# Side-chain changes in a nanobody against a Paenibacillus DUF3168 protein

The surface this nanobody covered on its target, a DUF3168 domain-containing protein from Paenibacillus, was mostly helical, with loops and a little strand at its edges. Leucines and isoleucines lay among charged and polar side chains, so a binder had to accommodate both kinds of chemistry at close quarters.

Target sequence: MTITLLIMAIQKYLKEQLADDMLPVPSVLLGYLPQSDAGNPGYPVIKIRPAEGEGDSGQGQIQIKLQFGAQSEDDTGLIDMLNLMERVRILLLRKRVLEQKFVMDASWKMKLNEEHPAADWGGELTTTWVLPQIRPEVQI

Starting nanobody sequence: QLQLVESGGGLVQAGGSLRLSCTASGSTISMGWFRQGPGKEREFVAYILVESGNTYYADSVKGRFTISRDNAKNTLYLQMNSLKSEDTAVYYCAANGLRNYRYKVWGKGTRVTVSS

Modelled complex:
Amino acid sequence: MTITLLIMAIQKYLKEQLADDMLPVPSVLLGYLPQSDAGNPGYPVIKIRPAEGEGDSGQGQIQIKLQFGAQSEDDTGLIDMLNLMERVRILLLRKRVLEQKFVMDASWKMKLNEEHPAADWGGELTTTWVLPQIRPEVQI
Amino acid sequence: QLQLVESGGGLVQAGGSLRLSCTASGSTISMGWFRQGPGKEREFVAYILVESGNTYYADSVKGRFTISRDNAKNTLYLQMNSLKSEDTAVYYCAANGLRNYRYKVWGKGTRVTVSS
Repeated sequence: MTITLLIMAIQKYLKEQLADDMLPVPSVLLGYLPQSDAGNPGYPVIKIRPAEGEGDSGQGQIQIKLQFGAQSEDDTGLIDMLNLMERVRILLLRKRVLEQKFVMDASWKMKLNEEHPAADWGGELTTTWVLPQIRPEVQI
Repeated sequence: QLQLVESGGGLVQAGGSLRLSCTASGSTISMGWFRQGPGKEREFVAYILVESGNTYYADSVKGRFTISRDNAKNTLYLQMNSLKSEDTAVYYCAANGLRNYRYKVWGKGTRVTVSS
């Protein structure tokens, strides 16, 4: 499935880039952010999921949302999350093309989750990707 | 080592304006301001992401304070308008590097006193 291949490509790229670039190294997961059972499991974390899609004339695009989580007991958790979001945004925009076929649009949106547990900070980066064109098997 | 030097603090009357500056000695992913008032804990004031230019403000300063950055000079500014006595504090510049995004470097602080 093309959308699944895209989110896997984003995951692979971010894992490769952040492993040598960021400390602490964030977990990069596909799908919904897990709810914490107890303590601070898996922070910092990035969850990658598809959102809205659209297309015409055999060319589609889709929004991919990257959901960020960080934990801190003081006011620095917001800043830690913002820094991680900014680094990921820079990495994606500089790369622009994944797997020689998924092209990121230059537009993006960041937002903070307004509702969070006291120590758990959340944010979201929304990106838009142009999908490869689907061509008919038979010339028409 | 990344170093931060603040300037621009001083005494100002309520309703007045003041501009703080902070020069960084190296590359940053983000920079911002915190403050500590008499007998209070340090609190967040404003932050800017260096590449995107996105800004974030504490509710107590929204509409009155403006954070900005001169990328060529690697200098952060805080324009403080409509100052109130509760804005009296030591203002600290903070910055984060590209690799160790959780490790903040702090300036020594600059004092702002707002007289009524």

Residues are numbered sequentially along each chain, without an antibody numbering scheme. Every structure and outcome here was predicted by computer, and none was tested in the laboratory.

In the starting model, many of the nanobody's contacts fell on the target helix carrying Ile79, Leu82, Asn83, Glu86, Arg87 and Ile90. Each variant made one change to the best design so far and was compared with it.

## Leu98Phe

Changing the nanobody's Leu98 to phenylalanine gave a better predicted binder. The leucine had made no lasting contact with the target. Phe98 rested against target Arg87 and Ile90, and its backbone formed a hydrogen bond with Arg87. The broad aromatic ring probably reached nonpolar surface that leucine had missed, including the hydrocarbon stem of the arginine. The change was carried forward.

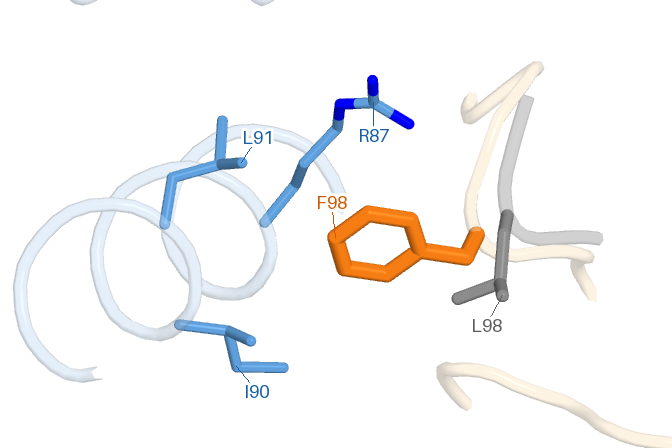
Leu98Phe, with the old side chain in gray, the new one in orange, and target Arg87, Ile90 and Leu91 in blue. The close-ups each come from a single predicted structure, whose polar contacts are dashed; a bond that most other predictions lack is treated as absent in the text.

## Glu51Leu

Glu51Leu brought a large predicted loss. The binder's Glu51 had leaned on target Ile90, a seemingly good partner for leucine, yet the variant could not be placed reliably on the target. Target Arg89 and Arg94 were also nearby, so a negative charge may have suited this spot better than a purely nonpolar group. Glu51 stayed.

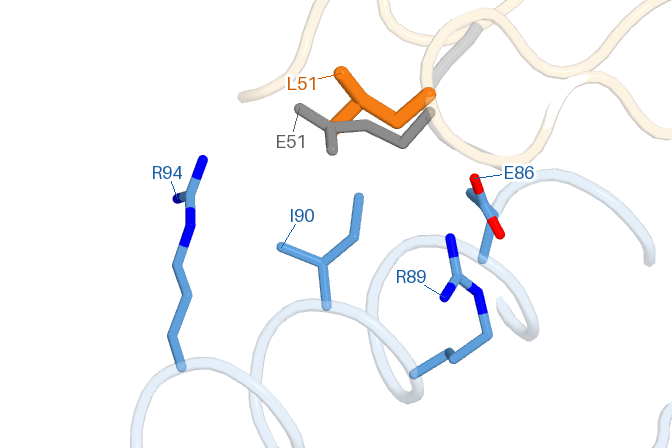
Glu51Leu, shown with target Glu86, Arg89, Ile90 and Arg94.

## Ser52Arg

Arginine in place of the binder's Ser52 was predicted to weaken binding greatly. The serine had fitted against target Trp108 while its backbone hydrogen-bonded to target Glu86. The variant yielded no trustworthy binding arrangement from which to read contacts. A long, positive side chain plausibly lacked room here or was repelled by target Arg89, and serine was retained.

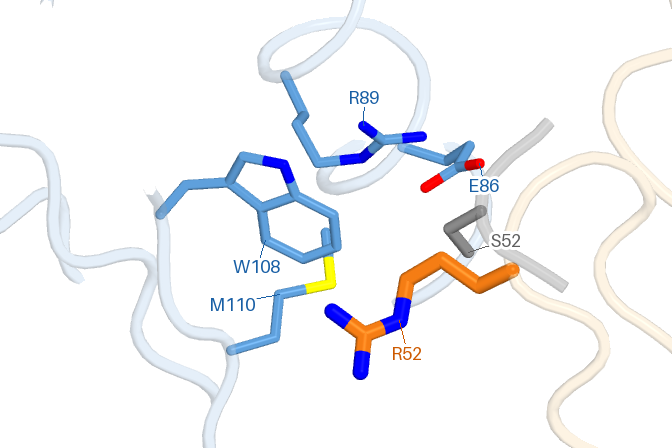
Ser52Arg, shown with target Glu86, Arg89, Trp108 and Met110.

## Tyr56Lys

The Tyr56Lys variant was a far poorer predicted binder and was set aside. The nanobody's Tyr56 had covered target Leu82 and Leu112, whereas with lysine the position of the whole binder became uncertain. Exchanging a flat ring for a flexible, charged chain probably left this hydrophobic patch without a suitable partner.

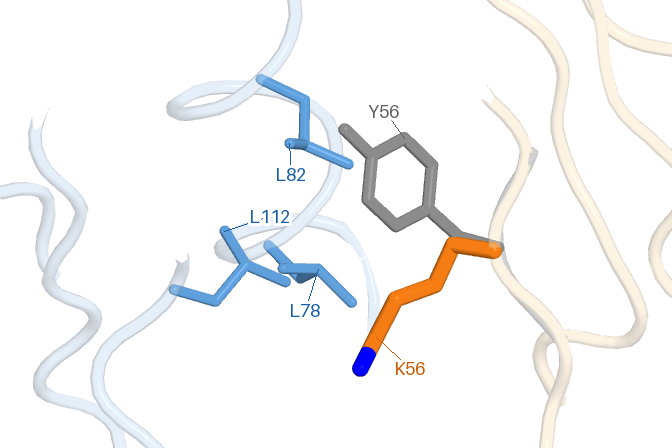
Tyr56Lys, with the variant laid onto the earlier design's pose beside target Leu78, Leu82 and Leu112.

## Leu49Gln

Leu49Gln produced a predicted loss, so leucine remained. The binder's Leu49 had sat against target Leu82 and Glu86, and the glutamine variant had no dependable placement. Glutamine is similar in bulk, but its amide is costly to shield from water without hydrogen-bond partners, which may explain why it served less well.

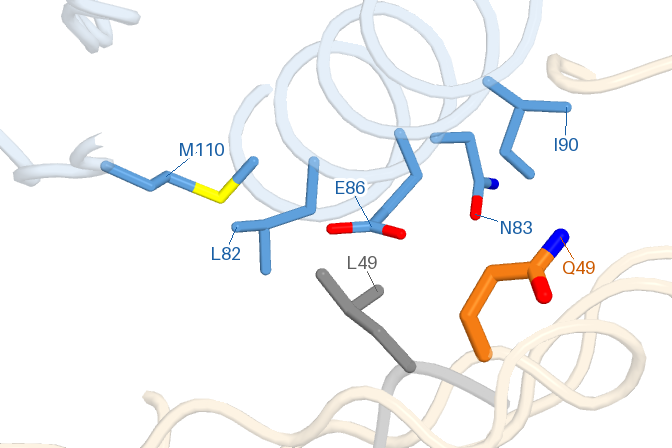
Leu49Gln, shown with target Leu82, Asn83, Glu86, Ile90 and Met110.

## Asn96Val

Replacing the binder's Asn96 with valine gave a large predicted gain. Asparagine had both touched and hydrogen-bonded to target Asn83, and valine kept only the packing. Elsewhere, binder Tyr47 gained a hydrogen bond to Asn83, while binder Glu51 formed a salt bridge with target Arg94. The salt bridge from binder Arg99 moved from target Asp21 to Asp20.

A hydrogen bond can be expendable when another group satisfies the partner. That may have happened here, with the compact, branched valine perhaps also steadying its loop. Val96 joined Phe98 in the best design so far.

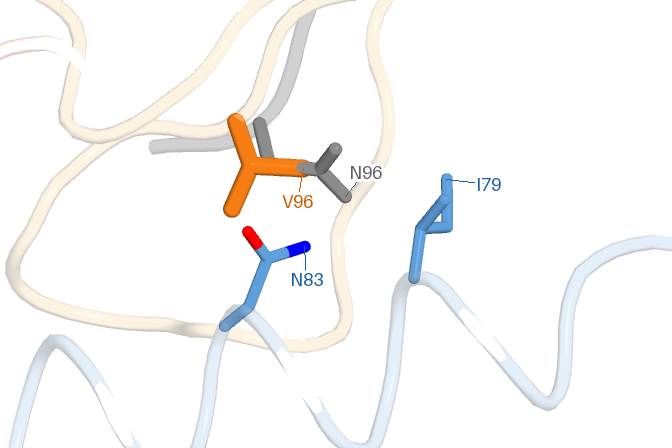
Asn96Val, shown with target Ile79 and Asn83.

## Tyr101Phe

Tyr101Phe left predicted binding about the same. Both rings at this binder position lay against target Asn83 and Leu84, although phenylalanine touched target Met22 instead of Asp21, and the backbone hydrogen bond to Asn83 disappeared. The ring therefore seemed to matter more than its hydroxyl. With no advantage to the change, Tyr101 was kept.

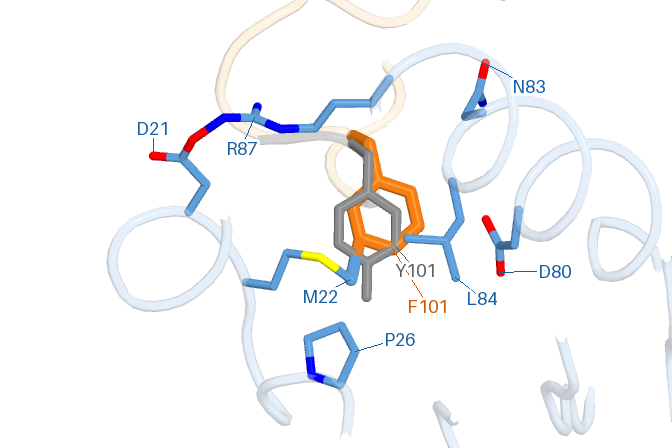
Tyr101Phe among target residues including Asp21, Met22, Asn83 and Leu84.

## Ile29Leu

The Ile29Leu change was predicted to strengthen binding. The binder's isoleucine had contacted target Glu86, Arg87 and Ile90, while leucine met Asn83, Glu86 and Arg87. New packing appeared elsewhere, including binder Leu49 against target Leu82, though binder Arg99 and Arg102 lost their salt bridges to target Asp20 and Asp80, respectively.

The two side chains differ only in where they branch, so a better fit to the helix was the likely explanation. Leu29 was carried forward with Val96 and Phe98.

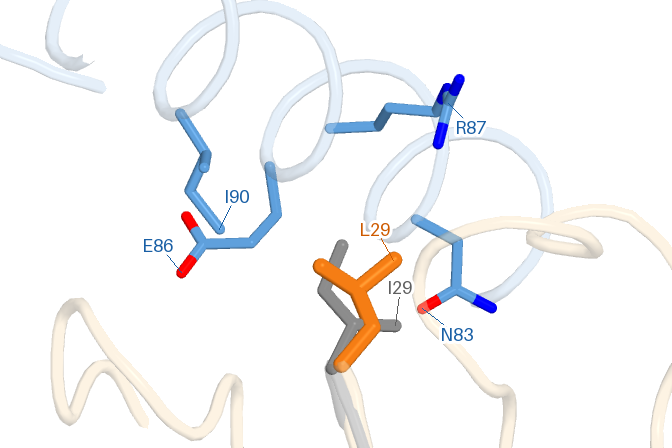
Ile29Leu, shown with target Asn83, Glu86, Arg87 and Ile90.

## Gly97Thr

With Gly97Thr there was neither a clear predicted gain nor a loss. Neither residue made persistent contact with the target, although binder positions 96 and 98 on either side did. Binder Arg42 stopped packing against target Asp75, with little apparent effect. The added side chain seemed to find nothing to engage, and glycine stayed.

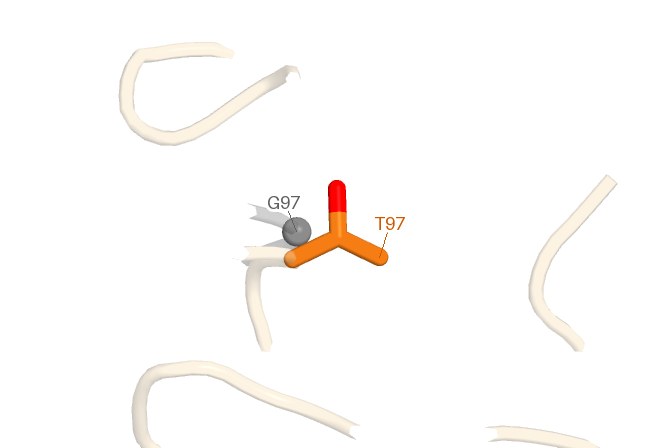
Gly97Thr, with no target residue close enough to be drawn.

## Ser30Gly

Ser30Gly made a comparable predicted binder and was not adopted. The nanobody's serine had hydrogen-bonded to target Asn83, which glycine only grazed. Meanwhile binder Glu51 and Ser52 gained hydrogen bonds to target Glu86, and binder Tyr47 reached target Leu82. These adjustments may have offset the missing hydroxyl.

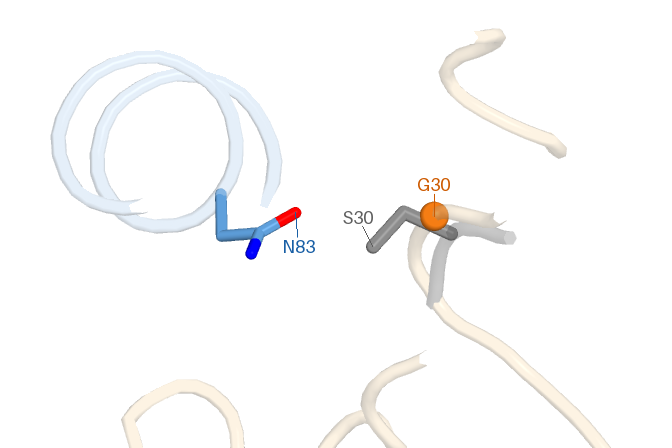
Ser30Gly, shown with target Asn83.

## Tyr101Arg

A large predicted loss followed the Tyr101Arg change. In the best design so far, the binder's tyrosine nestled against target Leu18, Leu84 and Arg87. Arginine formed a salt bridge with target Asp21 and still touched Arg87, but it gave up the leucines and put its positive charge near that of Arg87.

Since phenylalanine had been tolerated earlier, lost hydrophobic packing and charge repulsion probably outweighed the new salt bridge. Tyrosine remained.

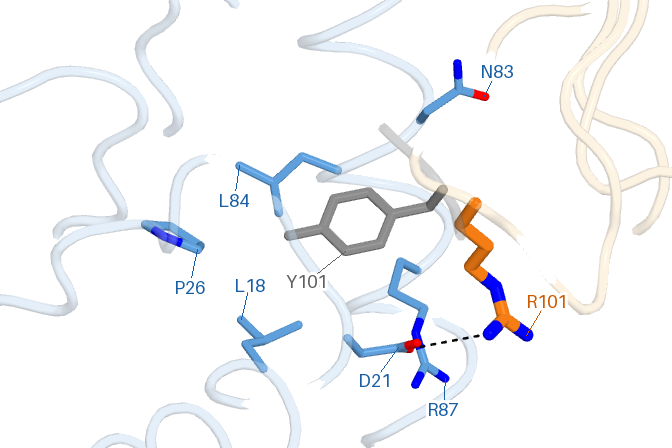
Tyr101Arg among target residues including Leu18, Asp21, Leu84 and Arg87.

## Arg102Glu

Reversing a binder charge with Arg102Glu gave a poorer predicted binder. Arg102 had lain along target Leu23 and hydrogen-bonded to the backbone of target Pro24, whereas glutamate held no stable contact. Binder Phe44, Tyr47 and Phe98 also lost some packing against the helix. Glutamate is shorter and cannot donate a hydrogen bond from its charged side chain, which probably released the target loop. The change was dropped.

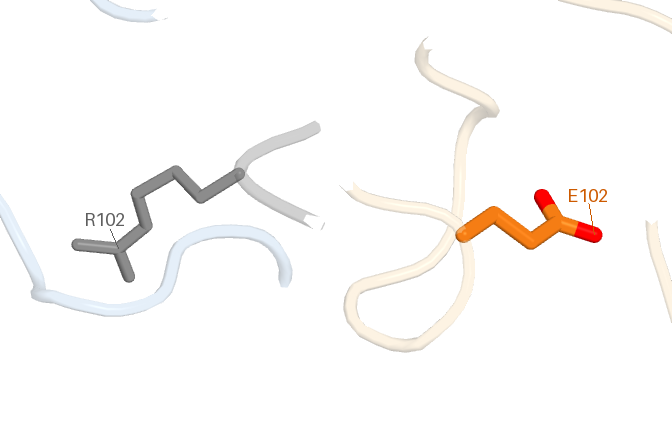
Arg102Glu, with the old binder laid onto the new pose and no target residue near enough to be drawn.

## Tyr47Met

Methionine at the binder's Tyr47 was predicted to weaken binding. Tyrosine had packed against target Ile79 and Asn83 and hydrogen-bonded to the latter. Methionine kept Ile79 and reached target Leu82 but let go of Asn83, while binder Phe34 lost contact with target Asp75 and Thr76. The site appeared to favor a ring with a polar tip over a flexible nonpolar chain, and Tyr47 was retained.

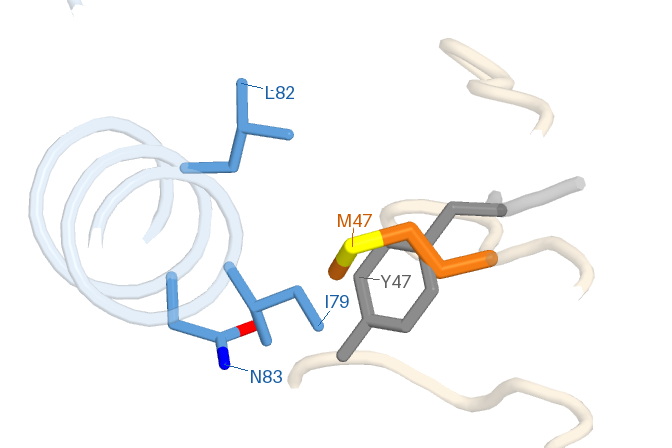
Tyr47Met, shown with target Ile79, Leu82 and Asn83.

## Leu49Pro

Leu49Pro yielded a much poorer predicted binder and was discarded. The nanobody's leucine had bridged target Leu82 and Glu86, but with proline no convincing complex emerged. As with glutamine, losing leucine's nonpolar fit was a likely cause. Proline also restricts the backbone and removes its amide hydrogen, which could account for the greater damage.

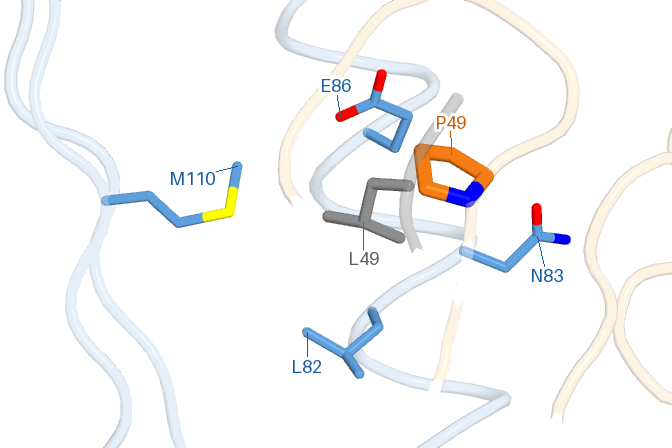
Leu49Pro, shown with target Leu82, Asn83, Glu86 and Met110.

## Arg102Ile

Arg102Ile resulted in a predicted loss. The binder's new isoleucine touched target Leu23 and Pro24 but could not reproduce arginine's hydrogen bond to the Pro24 backbone. Binder Tyr47 also lost its hydrogen bond to target Asn83. Together with the glutamate result, this suggested that position 102 benefited from a long hydrogen-bond donor, for which packing alone did not compensate. Arginine stayed.

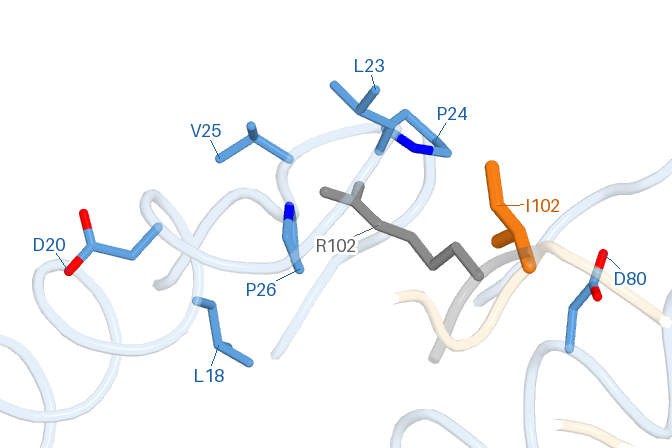
Arg102Ile among target residues including Leu23, Pro24 and Asp80.

## The design with Ile29Leu, Asn96Val and Leu98Phe

The best design overall combined Ile29Leu, Asn96Val and Leu98Phe. It was a far better predicted binder than the starting nanobody, and its interface was modelled with confidence.

Final nanobody sequence: QLQLVESGGGLVQAGGSLRLSCTASGSTLSMGWFRQGPGKEREFVAYILVESGNTYYADSVKGRFTISRDNAKNTLYLQMNSLKSEDTAVYYCAAVGFRNYRYKVWGKGTRVTVSS

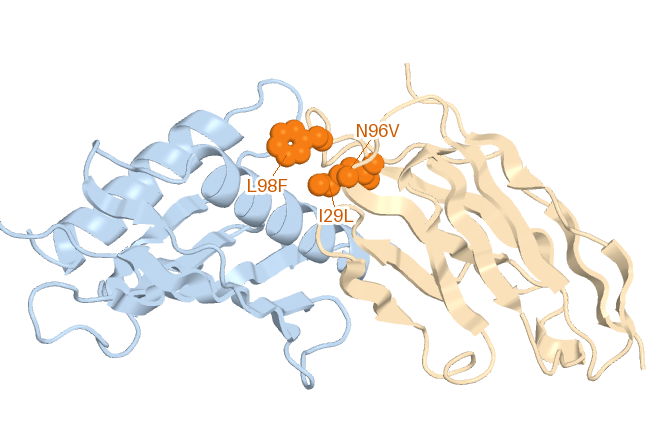
The whole final complex, with the target in pale blue, the binder in pale orange, and the side chains from Ile29Leu, Asn96Val and Leu98Phe as orange spheres.

## What this target wants from a binder

The predictions favored well-fitted nonpolar side chains along the target helix from Ile79 to Leu91. On the binder, that meant leucine at 29 and 49, valine at 96 against target Asn83, and phenylalanine at 98 over target Arg87, Ile90 and Leu91. Aromatic rings at binder positions 56 and 101 covered the flanking leucine patches, with either tyrosine or phenylalanine serving at 101.

They also favored particular polar partners: binder Tyr47 for target Asn83, an acidic Glu51 near target Arg94, a small Ser52 beside target Glu86 and Trp108, and Arg102 for the target's Pro24 backbone. Binder Phe34, Arg42, Phe44, Lys104 and Trp106 completed the modelled interface around target Asp75 to Asp80, but were never varied. Binder positions 30 and 97 tolerated the changes tried.

The changes to avoid, by these predictions, were positive charges in place of the rings at 56 and 101, a bulky arginine at 52, glutamine or proline at 49, and replacements that removed the acid at 51 or the hydrogen-bond donors at 47 and 102.